User: The target is a bacterial TfoX N-terminal domain-containing protein.

Target sequence: MPYDEQLARRVRPLMALRRGFSEKKMFGGVAYFLDGNLCVGVSKDSLIVRVGLDAYEAALREPHVTTFGPVKRVMRGWVLVCPGGLEQLGSIRSWVERGVEFVETLPPK

Starting nanobody, numbered sequentially along the chain: QLQLVESGGGLVQAGGSMRLSCAASRNIVLLSMGWHRQAPGKQRELVAKIAGDILLYADSVKGRFTISRDNTKNTVYLQMNSLKVEDTAVYYCAAIVYEDHRWYWGQGTQVTVSS

Predicted complex (target, then binder):
């Protein structure tokens, strides 16, 4: 399986009732959008989160968090949260809310 | 599998310098690599990371530590200058293979800074 469907089932309800929600299969996983802006995604067993440039370096210092994208094409402002960073109670919700907080500052597409 | 082997740790006086090395069992050009440390009774924390053109340092080591790599030797280095007693910890090399989303860790090397 290209992505963890159990993880996606835990993430989707945190997004699905928000204004402008949509979803799309992407990058061998699933991506969740708010008003056309990609907010969070699930790839393999990891969560992709758009935290934005201001929060980027702080997020990268957190345990189990790394850059998103191949090393030569890193997407600045986006992080990959690996499974160890999703184990504590409330971690998935916290990461989703950080993505939502950033994406809600963006114009609709 | 990726194997990481640290070397260069030991005892050093405060104010001194030390260089750690981390040899990888494969080519490191496409890897994100870094150093973490764990002091007794504390959680493991990031010290320095190289990911593509991104360099990150913990605030506690900025200006004193430098991460670098030599792709021809498949080795990552941590140059530690102006060492302090609070830098005493086991230092671990870490790498992530982006396509697997898997972290790989070395066995760790002890750095002890005496006053």
């Amino acid at each position: 399986m290209p992505y963890d469907e159990q993880l996606a089932r835990r993430v989707r309800p945190l997004m699905a009732l928000r204004r402008g929600f949509s979803e799309k299969k992407m990058f061998g996983g699933v991506a969740y959008f708010l008003d056309g802006n990609l907010c969070v995604g699930v790839s393999k067993d990891s969560l992709i989160v758009r935290v934005g440039l201001d929060a980027y370096e702080a997020a990268l210092r957190e345990p189990h968090v790394t850059t998103f994208g191949p090393v030569k094409r890193v997407m600045r402002g986006w992080v990959l949260v690996c499974p160890g960073g999703l184990e504590q109670l409330g971690s998935i919700r916290s990461w989703v809310e950080r993505g939502v907080e950033f994406v809600e500052t963006l114009p609709p597409k | 599998q990726l194997q990481l082997v640290e070397s260069g740790g030991g005892l050093v006086q405060a104010g001194g310098s030390m260089r750690l090395s981390c040899a990888a069992s494969r080519n490191i050009v496409l890897l994100s690599m870094g150093w973490h440390r764990q002091a007794p009774g504390k959680q493991r924390e990031l010290v320095a990371k190289i990911a593509g053109d991104i360099l990150l340092y913990a605030d506690s080591v900025k200006g004193r530590f430098t991460i670098s790599r030599d792709n021809t030797k498949n080795t990552v280095y941590l140059q530690m200058n102006s060492l302090k007693v609070e830098d005493t910890a086991v230092y671990y090399c870490a790498a992530i293979v982006y396509e697997d989303h898997r972290w790989y860790w070395g066995q760790g090397t002890q750095v002890t800074v005496s006053s």

All structures and binding effects here come from computed models of the complex, not from measurements.

The first trial is L30Y, in the binder's CDR1. What does it do?

Advisor: Leu30 rests against the target's Lys72. With tyrosine there, predicted affinity falls. The new ring only grazes target Val71, and although binder Ser32 gains a hydrogen bond to target Thr66, binder Ile54 loses contact with target Val74. The larger side chain probably fits less well beside this target loop.

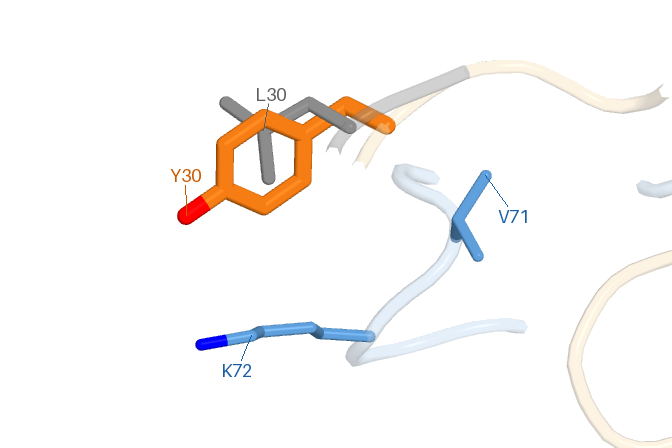
L30Y near target Val71 and Lys72, with the old side chain in gray, the new one in orange and target residues in blue. These views use one predicted model apiece and draw its polar contacts as dashes; the text goes by what most predictions agree on, which may be fewer bonds.

User: What about Y98I, in CDR3?

Advisor: Tyr98 lies against the target's Phe68, Gly69, Pro70 and Leu80 and hydrogen-bonds to the Gly69 backbone. The mutation is predicted to be deleterious. Isoleucine merely brushes target Val71, though the bond from binder Ser32 to target Thr66 appears again. A hydrophobic side chain seems insufficient without tyrosine's reach, ring or hydroxyl.

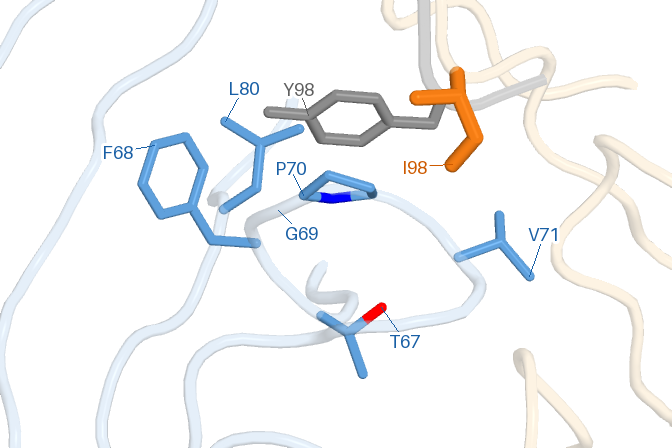
Y98I with target residues Thr67 through Val71 and Leu80.

User: How does W103H fare?

Advisor: Trp103, in CDR3, sits against the target's His64, Thr66 and Cys82. Predicted affinity falls sharply. The variant cannot be placed reliably on the target, so its contacts are unknown. Histidine may give up the broad surface of the indole without supplying a useful interaction in return.

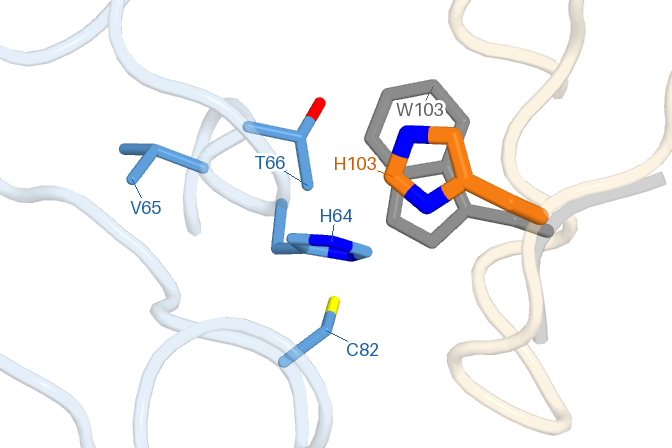
W103H with target His64, Val65, Thr66 and Cys82.

User: And E99W?

Advisor: Glu99 in CDR3 uses its backbone to hydrogen-bond to target Lys44. This mutation is predicted to be neutral, and the starting design remains the parent sequence. Tryptophan keeps that bond, which may explain why so different a side chain is tolerated. Elsewhere, binder Lys49 and Tyr98 lose their bonds to the backbones of target Val65 and Gly69, respectively.

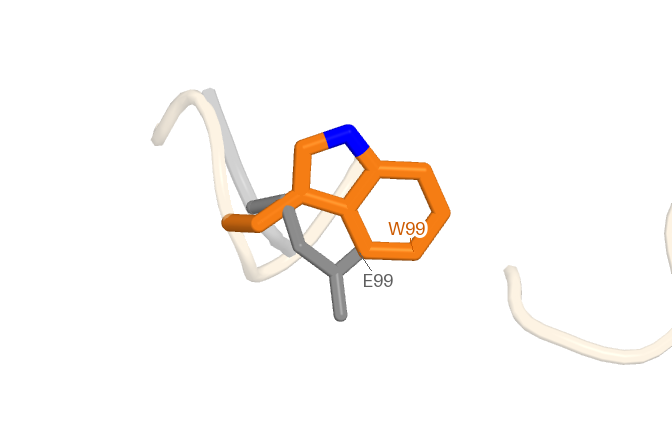
E99W, with no target residue near enough to draw.

User: What happens with Y98S?

Advisor: This removes the tyrosine that covers target Phe68 through Pro70 and Leu80. Predicted affinity falls. Serine makes no consistent contact, and the salt bridge between binder Asp53 and target Arg76 disappears. A hydroxyl on so short a side chain apparently cannot stand in for tyrosine.

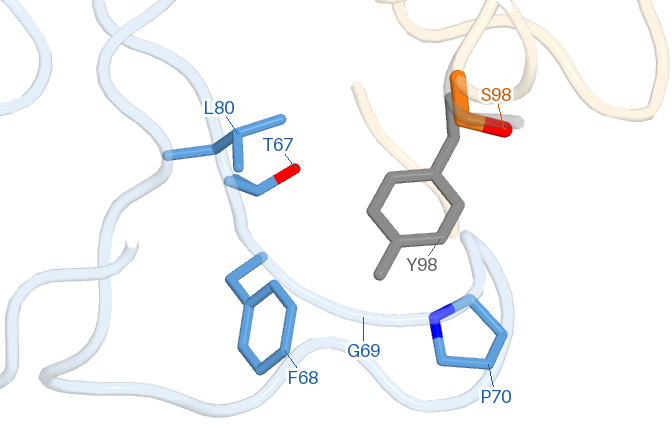
Y98S with target Thr67 through Pro70 and Leu80.

User: What does H101F do?

Advisor: His101 in CDR3 nestles against target Ser43, Lys44, Ser46 and Leu80, with a hydrogen bond to Ser46. The swap is predicted to be strongly deleterious, and no dependable binding pose emerges. Phenylalanine keeps a ring but has no nitrogen for hydrogen bonding, so it probably suits this largely polar patch poorly.

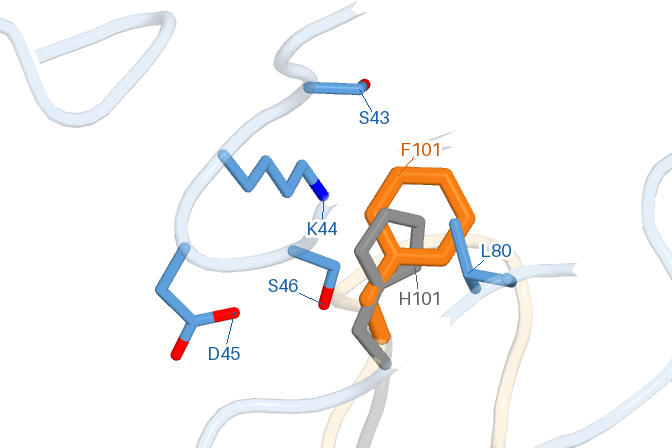
H101F with target Ser43 through Ser46 and Leu80.

User: How about Y98P?

Advisor: The parent's Tyr98 offers both ring packing and a bond to the backbone of target Gly69. With proline, predicted affinity falls. Pro98 has no lasting contact with the target. Binder Leu30 picks up target Val71, while binder Ile54 leaves target Val74. Proline may also constrain CDR3, but losing tyrosine's contacts is the simpler explanation, since it covers isoleucine and serine too.

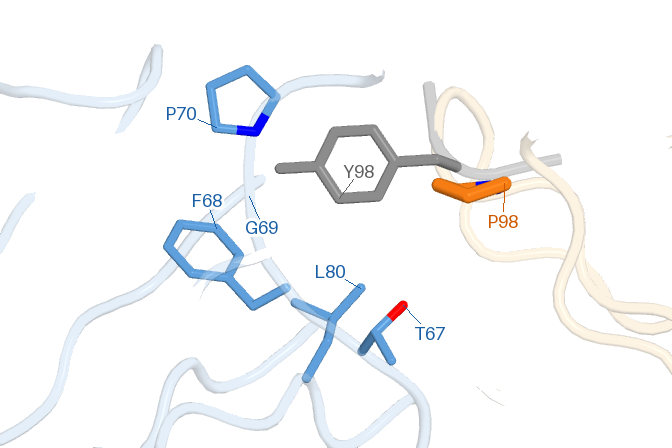
Y98P with target Thr67 through Pro70 and Leu80.

User: What is the effect of D100N?

Advisor: Asp100 in CDR3 has no stable contact with the target. Predicted affinity rises, and D100N enters the parent sequence. Asparagine only skims target Lys44, so the contacts do not explain the gain. Removing a negative charge might help the loop's conformation or electrostatics, but that is conjecture.

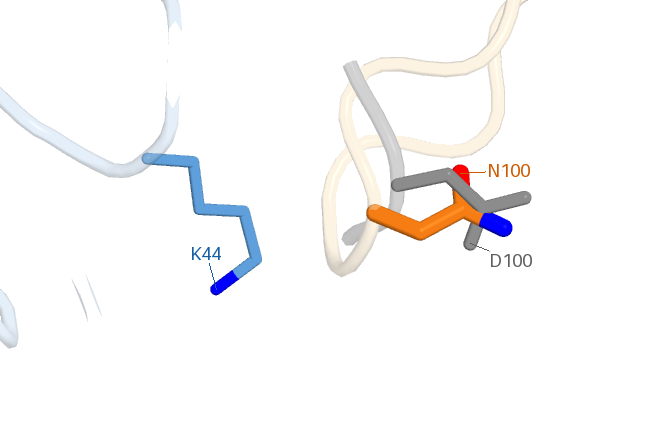
D100N beside target Lys44.

User: The next trial is A51S, in CDR2. How does it compare?

Advisor: Ala51 lightly touches target Thr67, Val71 and Val74. Predicted affinity is about unchanged, so alanine stays. Serine adds a hydrogen bond to target Thr67, and binder Ile54 settles against target Arg76. The new bond may only repay the cost of taking a hydroxyl out of water.

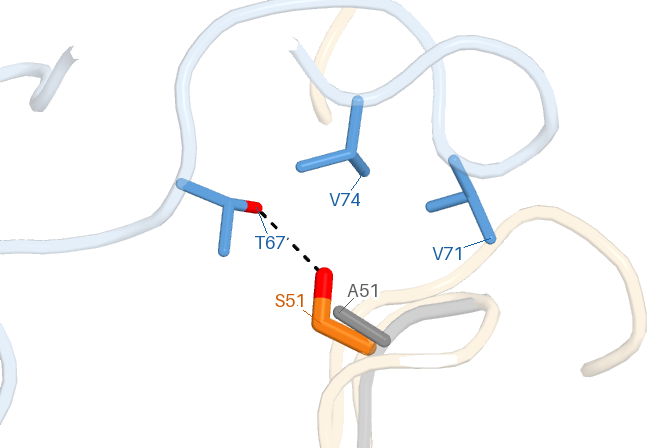
A51S with target Thr67, Val71 and Val74.

User: And L56Y, in the same loop?

Advisor: Leu56 leans on Glu57, Leu60 and Arg61 in a target helix. Tyrosine brings a large fall in predicted affinity. There is no trustworthy pose from which to read contacts, but the ring is plausibly too bulky for the space leucine fills against the helix.

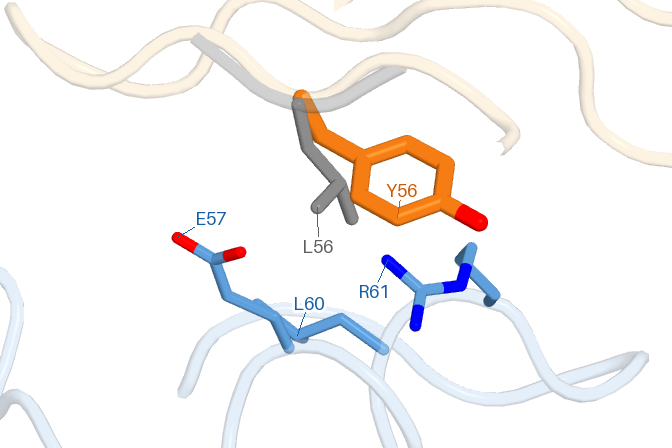
L56Y laid onto the earlier design's pose, with target Glu57, Leu60 and Arg61.

User: What about I96L?

Advisor: Ile96 in CDR3 presses on Thr66 in a target strand. The mutation is predicted to be highly deleterious, leaving the binder's placement uncertain. Because the two residues are isomers, shape is the likely issue: isoleucine branches nearer the backbone, which may matter for the fit or for supporting CDR3.

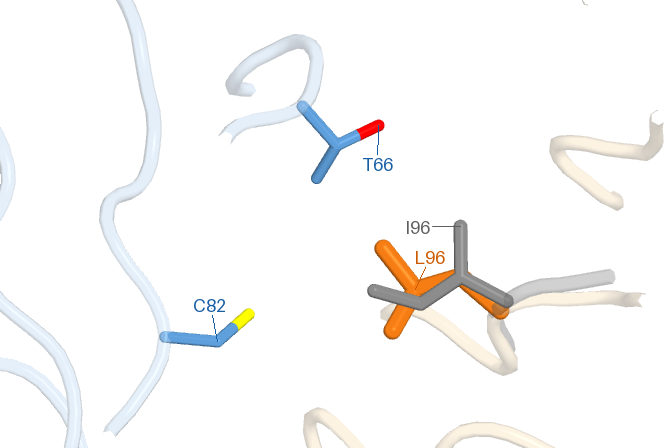
I96L with target Thr66 and Cys82.

User: How does A58R turn out?

Advisor: Ala58 in CDR2 makes only glancing contact with target Arg61. The change is predicted to be neutral and is not kept. Arginine's contact is just as slight, suggesting that it can point toward solvent and keep the two positive charges apart.

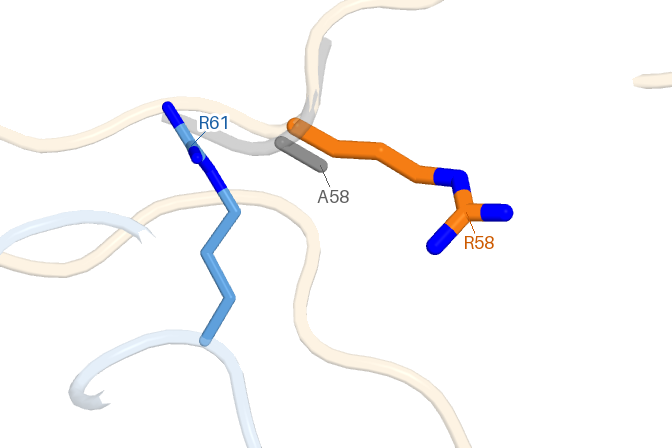
A58R beside target Arg61.

User: What happens with W103E?

Advisor: In the parent sequence, Trp103 still covers target His64, Thr66 and Cys82. Glutamate is predicted to be beneficial and is carried forward with D100N. It lies against target His64 and hydrogen-bonds to it, and the pose shifts. Binder Ser32 gains a hydrogen bond to target Thr66, and binder Lys49 gains one to the backbone of target Leu60. Binder Leu30 moves from target Lys72 to Val71, while binder Ile54 and Tyr98 lose target Val74 and Phe68, respectively.

A large ring is evidently not required. The carboxylate may partner target His64 in a way histidine could not, though the gain may also come from the rearranged interface, and histidine was tried without D100N.

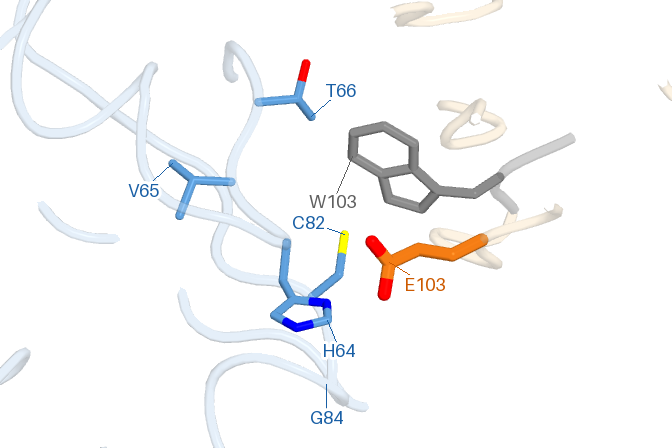
W103E with target His64, Val65, Thr66, Cys82 and Gly84.

User: What does G52S do?

Advisor: Gly52 in CDR2 is just within reach of target Thr67 and Val74. With serine, predicted affinity rises, so the mutation joins the parent sequence. Ser52 hydrogen-bonds to target Thr67, while binder Tyr98 gives up a bond it had to that residue. Serine may be the better-placed partner. A bond to this threonine is no guarantee, however, since A51S made one without benefit in an earlier parent.

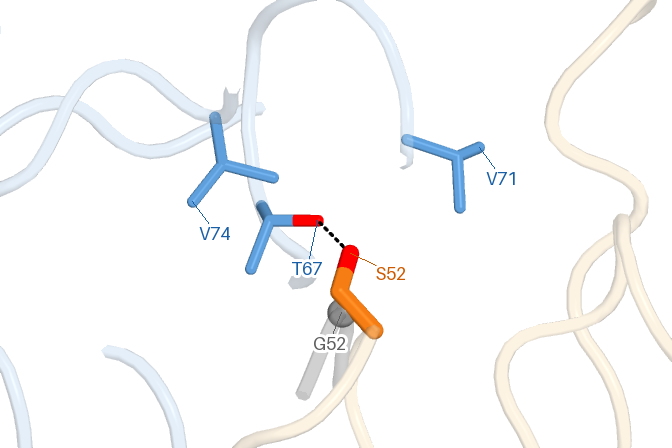
G52S with target Thr67, Val71 and Val74.

User: And V29E, in CDR1?

Advisor: Val29 only grazes target Val71. Predicted affinity holds about level, and valine is retained. Glutamate grazes the same residue, so this position probably lies too near the rim for the added charge to matter.

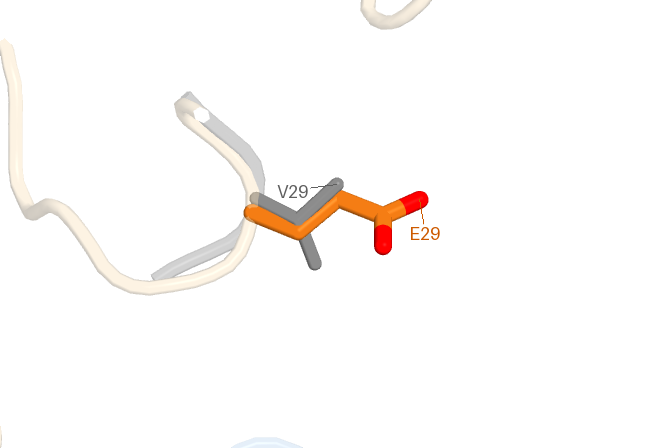
V29E, with no target residue close enough to show.

User: How does H101N fare?

Advisor: His101 now sits against target Lys44, Ser46 and Leu80, still hydrogen-bonded to Ser46. Asparagine is predicted to be deleterious, so histidine stays. Asn101 keeps that bond and the contacts with target Ser46 and Leu80, but loses Lys44. Binder Ser52 switches its bond from target Thr67 to the Val71 backbone, and binder Tyr98 regains Thr67. Taken with the steeper fall for phenylalanine, this suggests the site favors both hydrogen bonding and histidine's ring shape.

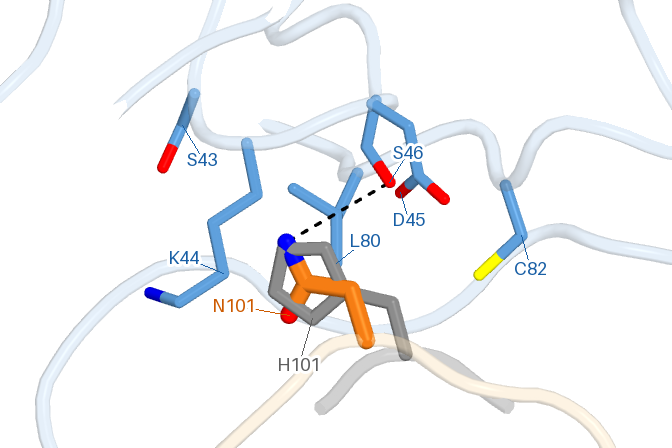
H101N with target Ser43 through Ser46, Leu80 and Cys82.

User: Which design is best overall, and what does this target want from a binder?

Advisor: The best design carries G52S, D100N and W103E. Its predicted affinity is far above that of the starting nanobody, and its interface is modelled with confidence.

Final sequence: QLQLVESGGGLVQAGGSMRLSCAASRNIVLLSMGWHRQAPGKQRELVAKIASDILLYADSVKGRFTISRDNTKNTVYLQMNSLKVEDTAVYYCAAIVYENHREYWGQGTQVTVSS

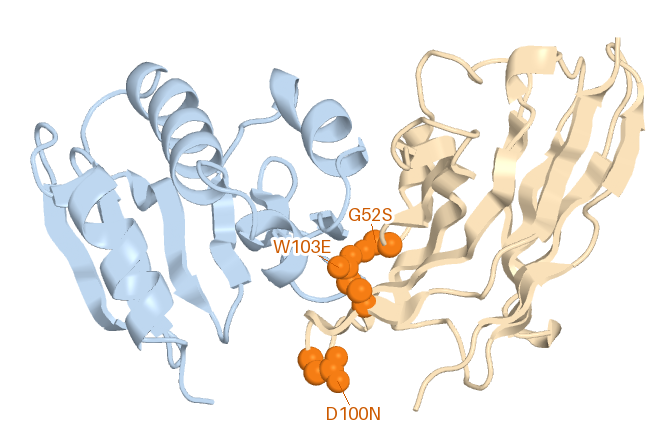
The final complex, with the target in pale blue, the binder in pale orange and the side chains that differ from the start as orange spheres.

The predictions favor a closely fitted CDR3. Binder Ile96 supplies a beta-branched hydrophobic side chain against target His64, Thr66 and Cys82. Binder Tyr98 brings a ring to target Thr66 and Val71 and hydrogen-bonds to Thr66. Binder His101 offers a polar ring to target Lys44, Ser46 and Leu80. Binder Arg102 forms a salt bridge with target Asp45, and binder Glu103 bonds to target His64. At binder position 100, neutral asparagine is preferred to aspartate.

Outside CDR3, the models place the binder's aliphatic Ile54 and Leu56 on the target helix spanning Tyr56 to Arg61, and binder Leu30 on target Val71. The small hydroxyl side chains of binder Ser32 and Ser52 bond to target Thr66 and Thr67, while binder Lys49 reaches the target backbone at Leu60, Glu62 and Val65. Binder positions 32, 49, 54 and 102 were not varied, so their roles rest on contacts alone.

The predictions argue against tyrosine at binder positions 30 and 56, leucine at 96, smaller nonaromatic residues at 98, phenylalanine or asparagine at 101, and histidine at 103. The mutations tried at 29, 51, 58 and 99 make little difference. Overall, they favor preserving the snug packing and adding well-placed polar partners over adding bulk.